# Shaping a nanobody against an ABM domain protein

The target was a small ABM domain-containing protein from Bacteroidota.

Target sequence: MFVRLTFLTIQSKDAEKMKRIYIDKITPVVKAQKGNVGIRLLEPVKGENPEYVSLTEWQTAADAEAYEASGTYRQLVDSLKDMYTAKPVLKTYNVVESKVAITP

Starting nanobody sequence: QVQLVETGGGLVQPGGSLKLSCAASGSSISSYYLGWYRQAPGKQRELVATMFSPDLTNSEDSVKGRFTISRDNAKNTVYLQMNSLKPEDTAVYYCNAWTFGRSLLDYWGQGTQVTVSS

In silico complex, binder last:
Amino acid sequence: MFVRLTFLTIQSKDAEKMKRIYIDKITPVVKAQKGNVGIRLLEPVKGENPEYVSLTEWQTAADAEAYEASGTYRQLVDSLKDMYTAKPVLKTYNVVESKVAITP
Amino acid sequence: QVQLVETGGGLVQPGGSLKLSCAASGSSISSYYLGWYRQAPGKQRELVATMFSPDLTNSEDSVKGRFTISRDNAKNTVYLQMNSLKPEDTAVYYCNAWTFGRSLLDYWGQGTQVTVSS
């Protein structure tokens, strides 16, 4: 399991619009990418400088690399550019697996 | 600019079928992600089916196996084939085309009513 986190700092006035676009337009496109296991948007619990996290899960690192190499990720991030207060930050992770059975 | 017009809605009995059409003008639909959404009275609009490319489509779990999205590029038209209709499928159905160019471009039709009732 390979995970991508995109950290987004969104203008307060745009937060509801950004969430609607994410749910209605971005989510379906990402779910259709080869090897996508899941997608979710994390909303800060509280804050005047909110940081959202776009979390995407991939079966392999190669699937996530193909998603980025296709230009799809860049197009999705750039579609929200007028709403950012800071440059988005991408961090990538491998999931540390438990010896206890974990069912998706 | 893309203009979308839905047709083919109507009244149908449970178990019946309808085929919705969405005629596009202004631009080719081949440049867009294509979808059908529906909104029942008092509910939020929900995704029903999406076409990402000619060979890649998806349908929501509640309609999977019953509804199929397709297109005819020569007619610049998107379709929704609806089979085994149920009363809970009663809604206004919207055609949608979107793309992520320099910004989100997002076009909606005005909708067509589908009513499933005995």

The site lay mainly on two helical stretches of the target, Lys17 to Ala32 and Thr72 to Met83, with Gln33 and Lys34 in an adjoining loop. Nanobody residues are numbered sequentially along the chain, without an antibody numbering scheme. Nothing here was measured: every structure and every effect on binding is a prediction.

Each mutant was built on, and compared with, the best design so far, called the template. All mutations were in the nanobody.

## 1. Y33Q, S103P and D106S

This combination was predicted to be damaging. In the template, Tyr33 in CDR1 rested on the target's Val29, while in CDR3 Ser103 grazed the target's Ser79 and Asp106 formed a salt bridge with its Lys25. The mutant could not be placed reliably, but losing both a ring and a complementary charge was a plausible cause.

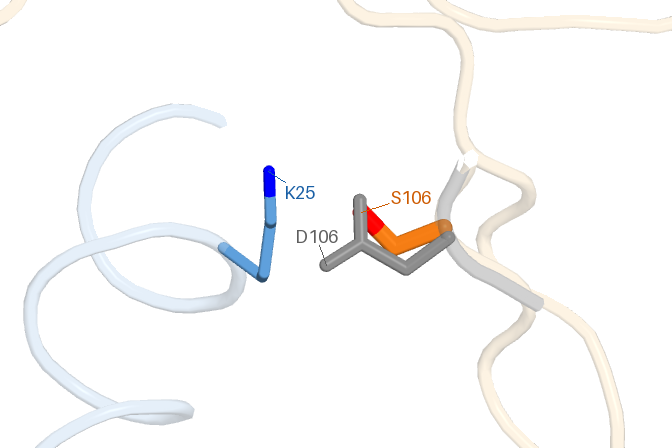
D106S near the target's Lys25, overlaid on the template's pose, with the old side chain gray, the new one orange and target residues blue. Each close-up shows one of several predicted models, with close polar atoms joined by dashes; the text counts only contacts that most of the models share.

## 2. Y33D, F52L and F100Y

Computed binding went down, and the docking became uncertain. Phe52 in CDR2 had covered the target's Pro28 and Ala32, and Phe100 in CDR3 had nestled among its Lys25, Ile26, Gln75, Leu76 and Ser79. A new carboxylate and hydroxyl may have suited these partly greasy surroundings poorly.

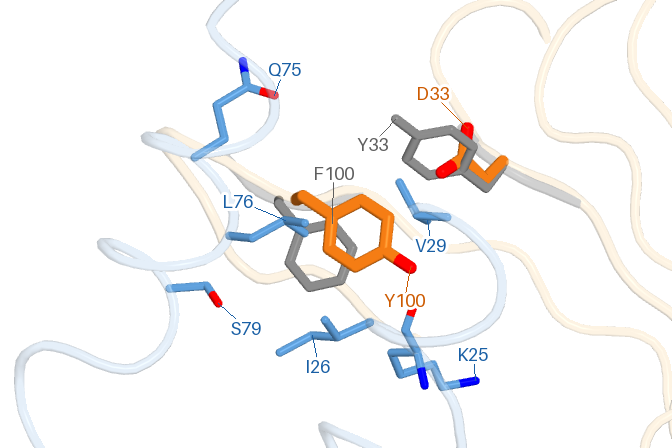
F100Y and Y33D overlaid on the template's pose, with the target's Lys25, Ile26, Val29 and Leu76.

## 3. Y33D, G101T and L105G

Predicted affinity decreased, with no dependable binding mode. Neither Gly101 nor Leu105 in CDR3 had touched the target consistently, so suspicion fell on replacing the ring beside the target's Val29 with a charge. Moving a glycine could also have reshaped the loop.

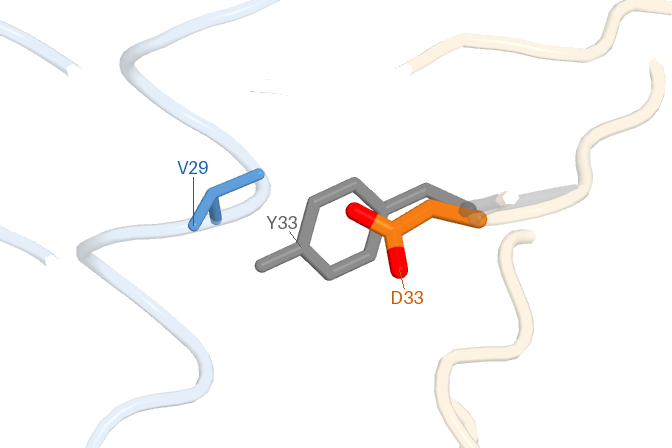
Y33D overlaid on the template's pose beside the target's Val29.

## 4. Y33N, R102Y and L104T

These mutations were predicted to be deleterious, and left the placement unresolved. In CDR3, Arg102 had only brushed the target's Asp78 and Lys81, but Leu104 had lain against its Ile21 and Lys25. Asparagine and threonine both offered less nonpolar surface than the residues they replaced.

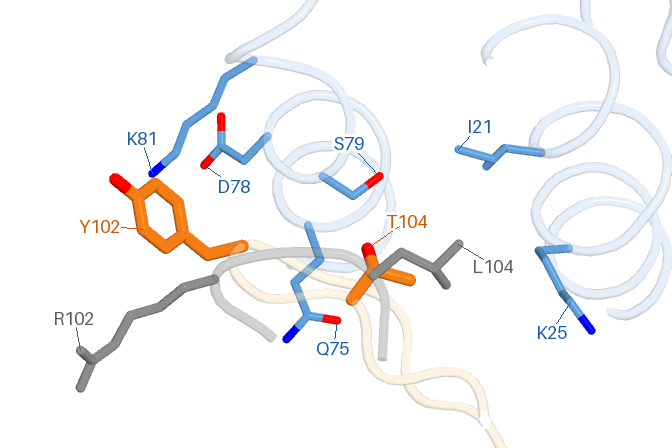
R102Y and L104T overlaid on the template's pose, with the target's Ile21, Lys25, Asp78 and Lys81.

## 5. Y33E, R102S and L105K

Computed binding fell, again without a trustworthy complex. Of the replaced residues, only Tyr33 had made firm contact. Gln, Asp, Asn and Glu there had all accompanied losses, suggesting that the target's Val29 preferred a ring, although none was tested alone. The starting design remained the template.

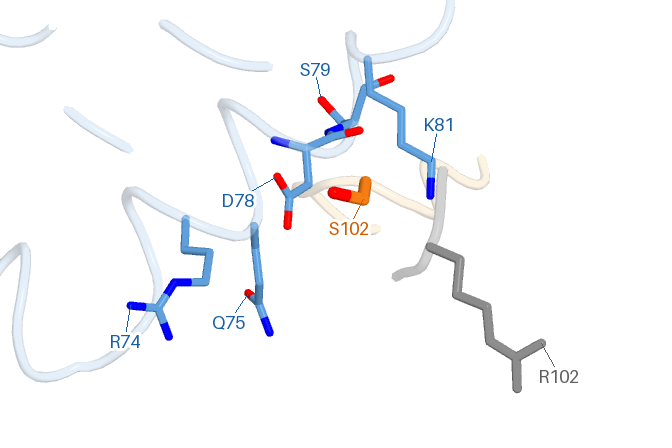
R102S overlaid on the template's pose near the target's Asp78 and Lys81.

## 6. S31D, N58R and L104F

This trio was predicted to be advantageous and became the template. Position 31 in CDR1 stayed clear of the target, while Arg58 in CDR2 just reached the target's Lys31. Phe104 kept leucine's partners, the target's Ile21 and Lys25, and the nanobody's Phe52 gained contact with the target's Val29. A broad ring may have covered the isoleucine and the lysine's hydrocarbon stem better, though its share of the gain was unknown.

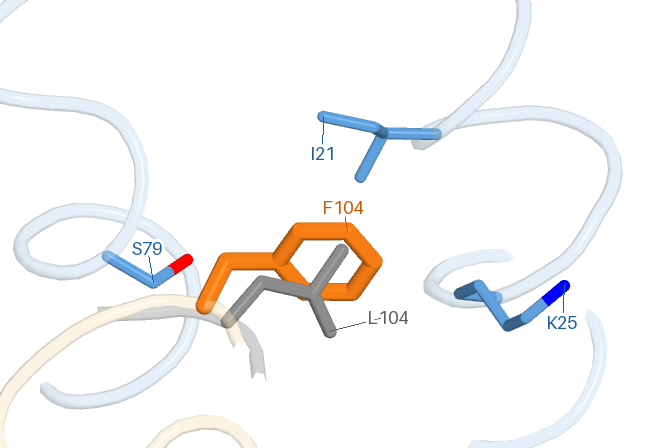
L104F with the target's Ile21, Lys25 and Ser79.

## 7. F52T and W98F

Predicted affinity decreased. Thr52 kept the target's Val29 and Ala32 but let go of its Pro28, which the nanobody's Thr50 picked up. In CDR3, Trp98 had hydrogen-bonded to the backbone of the target's Lys25. Phe98 lay against that lysine and Val29 but lacked the indole NH, a likely cost. The nanobody's Arg58 also pressed closer to the target's like-charged Lys31.

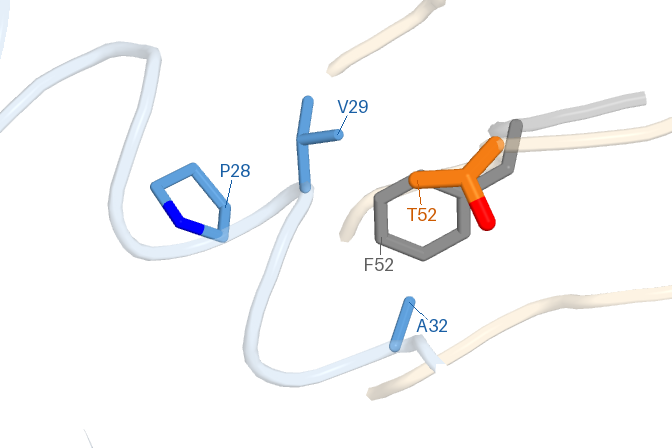
F52T with the target's Pro28, Val29 and Ala32.

## 8. N96S, W98V and S103D

The mutant was predicted to be severely damaging, and no convincing pose emerged. The nanobody's Asn96, in CDR3, and Trp98 had both hydrogen-bonded to the target's Lys25. Valine could supply neither tryptophan's donor nor its broad face, probably outweighing the change at position 103, which had scarcely met the target.

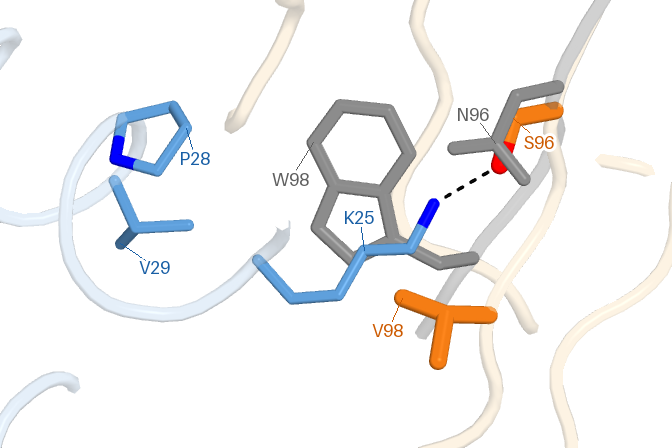
W98V and N96S overlaid on the template's pose, with the target's Lys25, Pro28 and Val29.

## 9. P54D and S103G

Computed binding went up, and both mutations were carried forward. The contacts at these positions did not explain why: residue 54 in CDR2 stayed off the target, and Gly103 skimmed the target's Ser79 as serine had. Greater backbone freedom may have helped the loops settle.

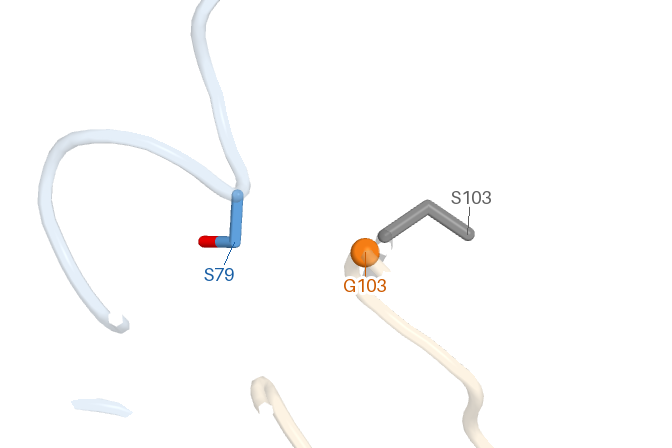
S103G beside the target's Ser79.

## 10. F104L and D106N

Predicted affinity dropped sharply. Leu104 held on to the target's Ile21 but lost its Lys25, and neutral Asn106 made only glancing contact where aspartate had formed a salt bridge. Together they appeared to loosen the grip on both the stem and the charged tip of that lysine.

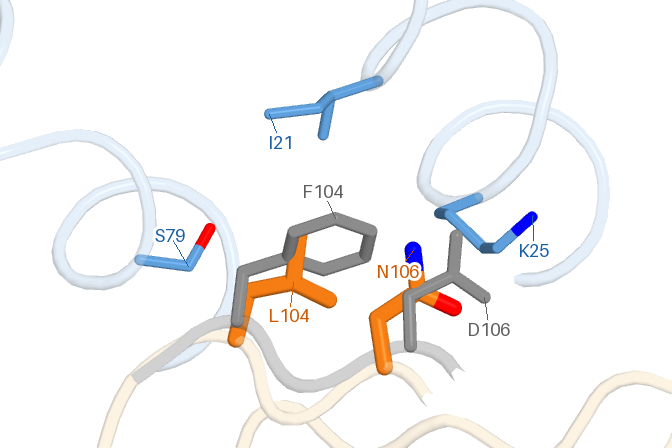
F104L and D106N with the target's Ile21, Lys25 and Ser79.

## 11. R58L, G101L and F104Y

This set was predicted to be strongly deleterious. In the template, Arg58 hydrogen-bonded to the backbone of the target's Lys31; leucine could not, and leaned on its Pro28 instead. The nanobody's framework Tyr37 also lost a hydrogen bond to the target's Lys25. Leu101 and Tyr104 kept their predecessors' contacts, making the lost bonds the most visible explanation.

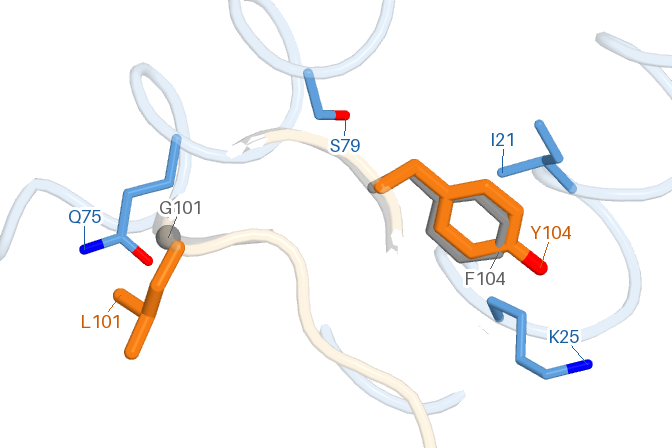
F104Y and G101L with the target's Ile21, Lys25, Gln75 and Ser79.

## 12. R58I and G101K

Computed binding went down steeply. Ile58 gave up the backbone bond and only grazed the target's Pro28 and Ala32, while Lys101 stayed at the fringe of its Gln75. The nanobody's Tyr37 and Trp98 both lost hydrogen bonds to the target's Lys25. Like the previous mutant, this one changed both Arg58 and Gly101, so either could have unsettled the interface.

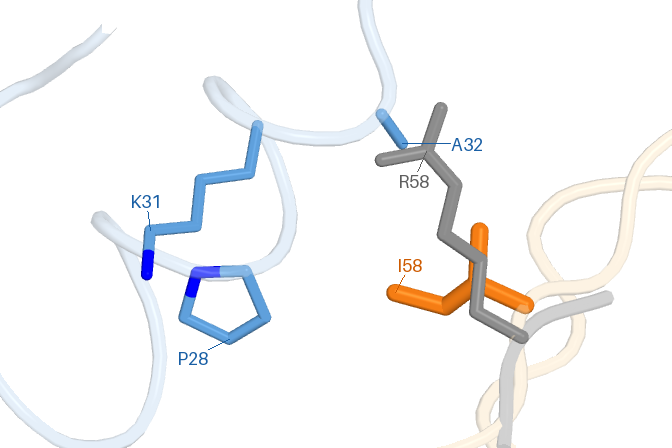
R58I with the target's Pro28, Lys31 and Ala32.

## 13. L56K, R58K and F104Y

These changes were predicted to be damaging. In CDR2, Lys56 lost leucine's faint contact with the target's Ala32. Lys58 sat near the target's positive Lys31 without arginine's backbone bond, suggesting that charge alone was no substitute. Tyr104 preserved its packing partners, so any cost from its hydroxyl was unclear.

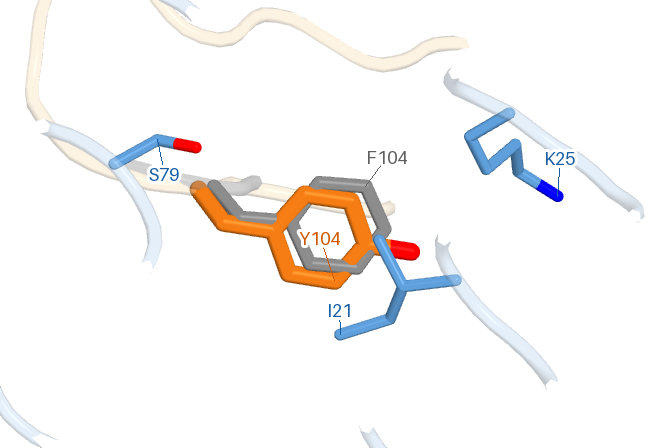
F104Y with the target's Ile21, Lys25 and Ser79.

## 14. F52W, W98E and G101N

Predicted affinity decreased greatly, and the nanobody found no reliable position. Glu98 removed the ring that had covered the target's Lys25 and Val29, along with its backbone hydrogen bond. Trp52 may also have crowded the target's Pro28, Val29 and Ala32, while Asn101 replaced a glycine at the interface's edge.

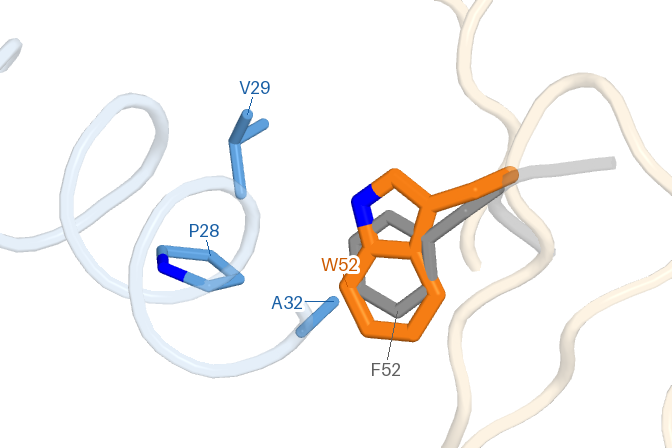
F52W overlaid on the template's pose, with the target's Pro28, Val29 and Ala32.

## 15. F52A, L56N and N96K

The combination was predicted to be highly beneficial and became the template. Ala52 touched the target only lightly, while Asn56 reached its loop, lying against Gln33 and hydrogen-bonding to the Lys34 backbone. Lys96 traded asparagine's bond to the target's Lys25 for one to its Asp24 backbone.

Elsewhere in the nanobody, Tyr33 gained packing and a hydrogen bond with the target's Gln75, which Phe100 released, and Thr50 settled on the target's Pro28. Tyr37 lost its hydrogen bonds. Removing the ring at 52 may have made room for this rearrangement, but Thr52 had earlier accompanied a loss, so shrinking it was no guarantee.

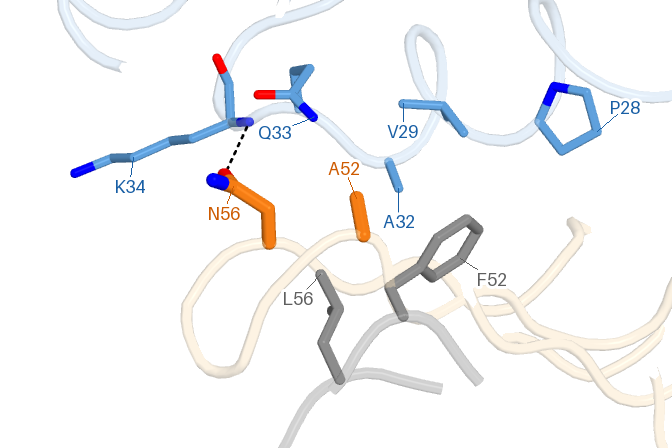
F52A and L56N with the target's Pro28, Val29, Ala32, Gln33 and Lys34.

## 16. K96S, F100V and F104W

Computed binding fell substantially, and the pose shifted. Ser96 bonded to the target's Lys25 instead of its Asp24, and Val100 lost the target's Lys25, Ile26 and Ser79. Phe104 had by now spanned the target's Lys17, Ile21, Lys25, Ser79 and Met83; tryptophan kept only Lys25 and Ser79, adding Leu76. Shrinking one side chain while enlarging another probably spoiled the fit between the helices, and new framework contacts did not compensate.

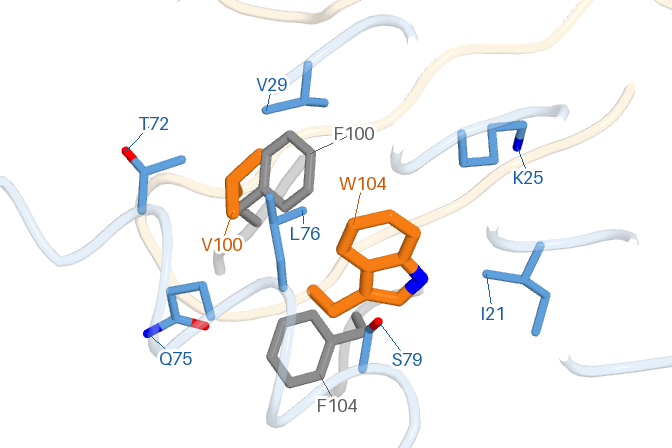
F104W and F100V, with the template overlaid on the new pose, among the target's Ile21, Lys25, Val29, Leu76 and Ser79.

## 17. T57I, R58H and K96N

This mutant was predicted to be very damaging. Ile57 in CDR2 brushed the target's Ala32 as threonine had, and His58 kept arginine's packing on its Lys31 and Ala32 while adding Pro28. Asn96 returned to the target's Lys25, and the nanobody's Tyr33 lost the target's Gln75. Both mutants that replaced Lys96 lost this contact, hinting that the lysine supported the template's arrangement.

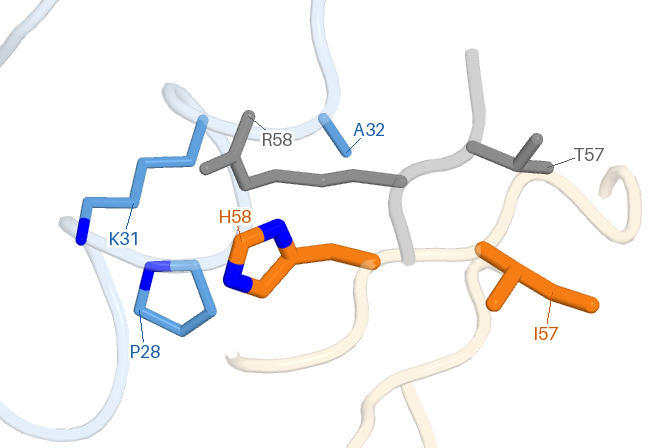
R58H and T57I with the target's Pro28, Lys31 and Ala32.

## What this target wanted

Mutant 15 was the best design, carrying S31D, F52A, P54D, L56N, N58R, N96K, S103G and L104F. Its interface was modelled with confidence, and its predicted binding was far better than at the start.

Final nanobody sequence: QVQLVETGGGLVQPGGSLKLSCAASGSSISDYYLGWYRQAPGKQRELVATMASDDNTRSEDSVKGRFTISRDNAKNTVYLQMNSLKPEDTAVYYCKAWTFGRGFLDYWGQGTQVTVSS

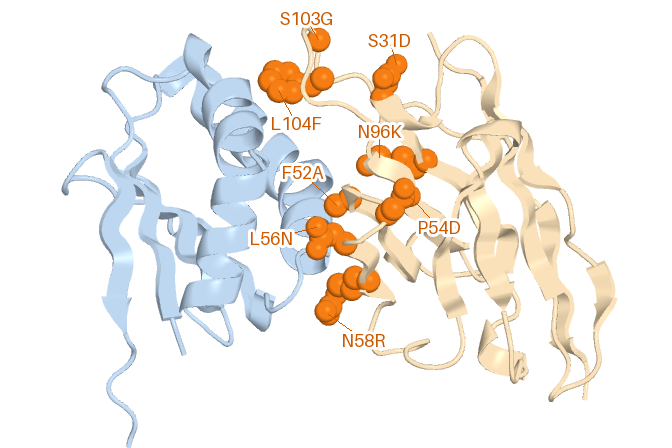
The final complex, with the target pale blue, the nanobody pale orange and side chains that differ from the start as orange spheres.

The predictions favored a CDR3 built around the target's Lys25: Trp98 bonding to its backbone, Asp106 pairing with its charge, and Phe100 and Phe104 flanking it while bridging both helices. They also favored nanobody side chains able to bond to the target's backbone, with Lys96 reaching Asp24 and Asn56 reaching Lys34, alongside a small Ala52.

Tyr33 supplied a ring for the target's Val29 and a hydrogen bond for its Gln75, while the nanobody's Leu47 and Thr50 covered the target's Pro28. Arg58 lay against the target's Lys31, their shared positive charge perhaps offset by that lysine's salt bridge to framework Glu60.

The predictions disfavored smaller polar or acidic residues at nanobody position 33, neutralizing Asp106, and replacing Arg58, Lys96, Gly101 or the CDR3 aromatics at 98, 100 and 104. Because mutations always came in groups, these preferences were inferences from combinations.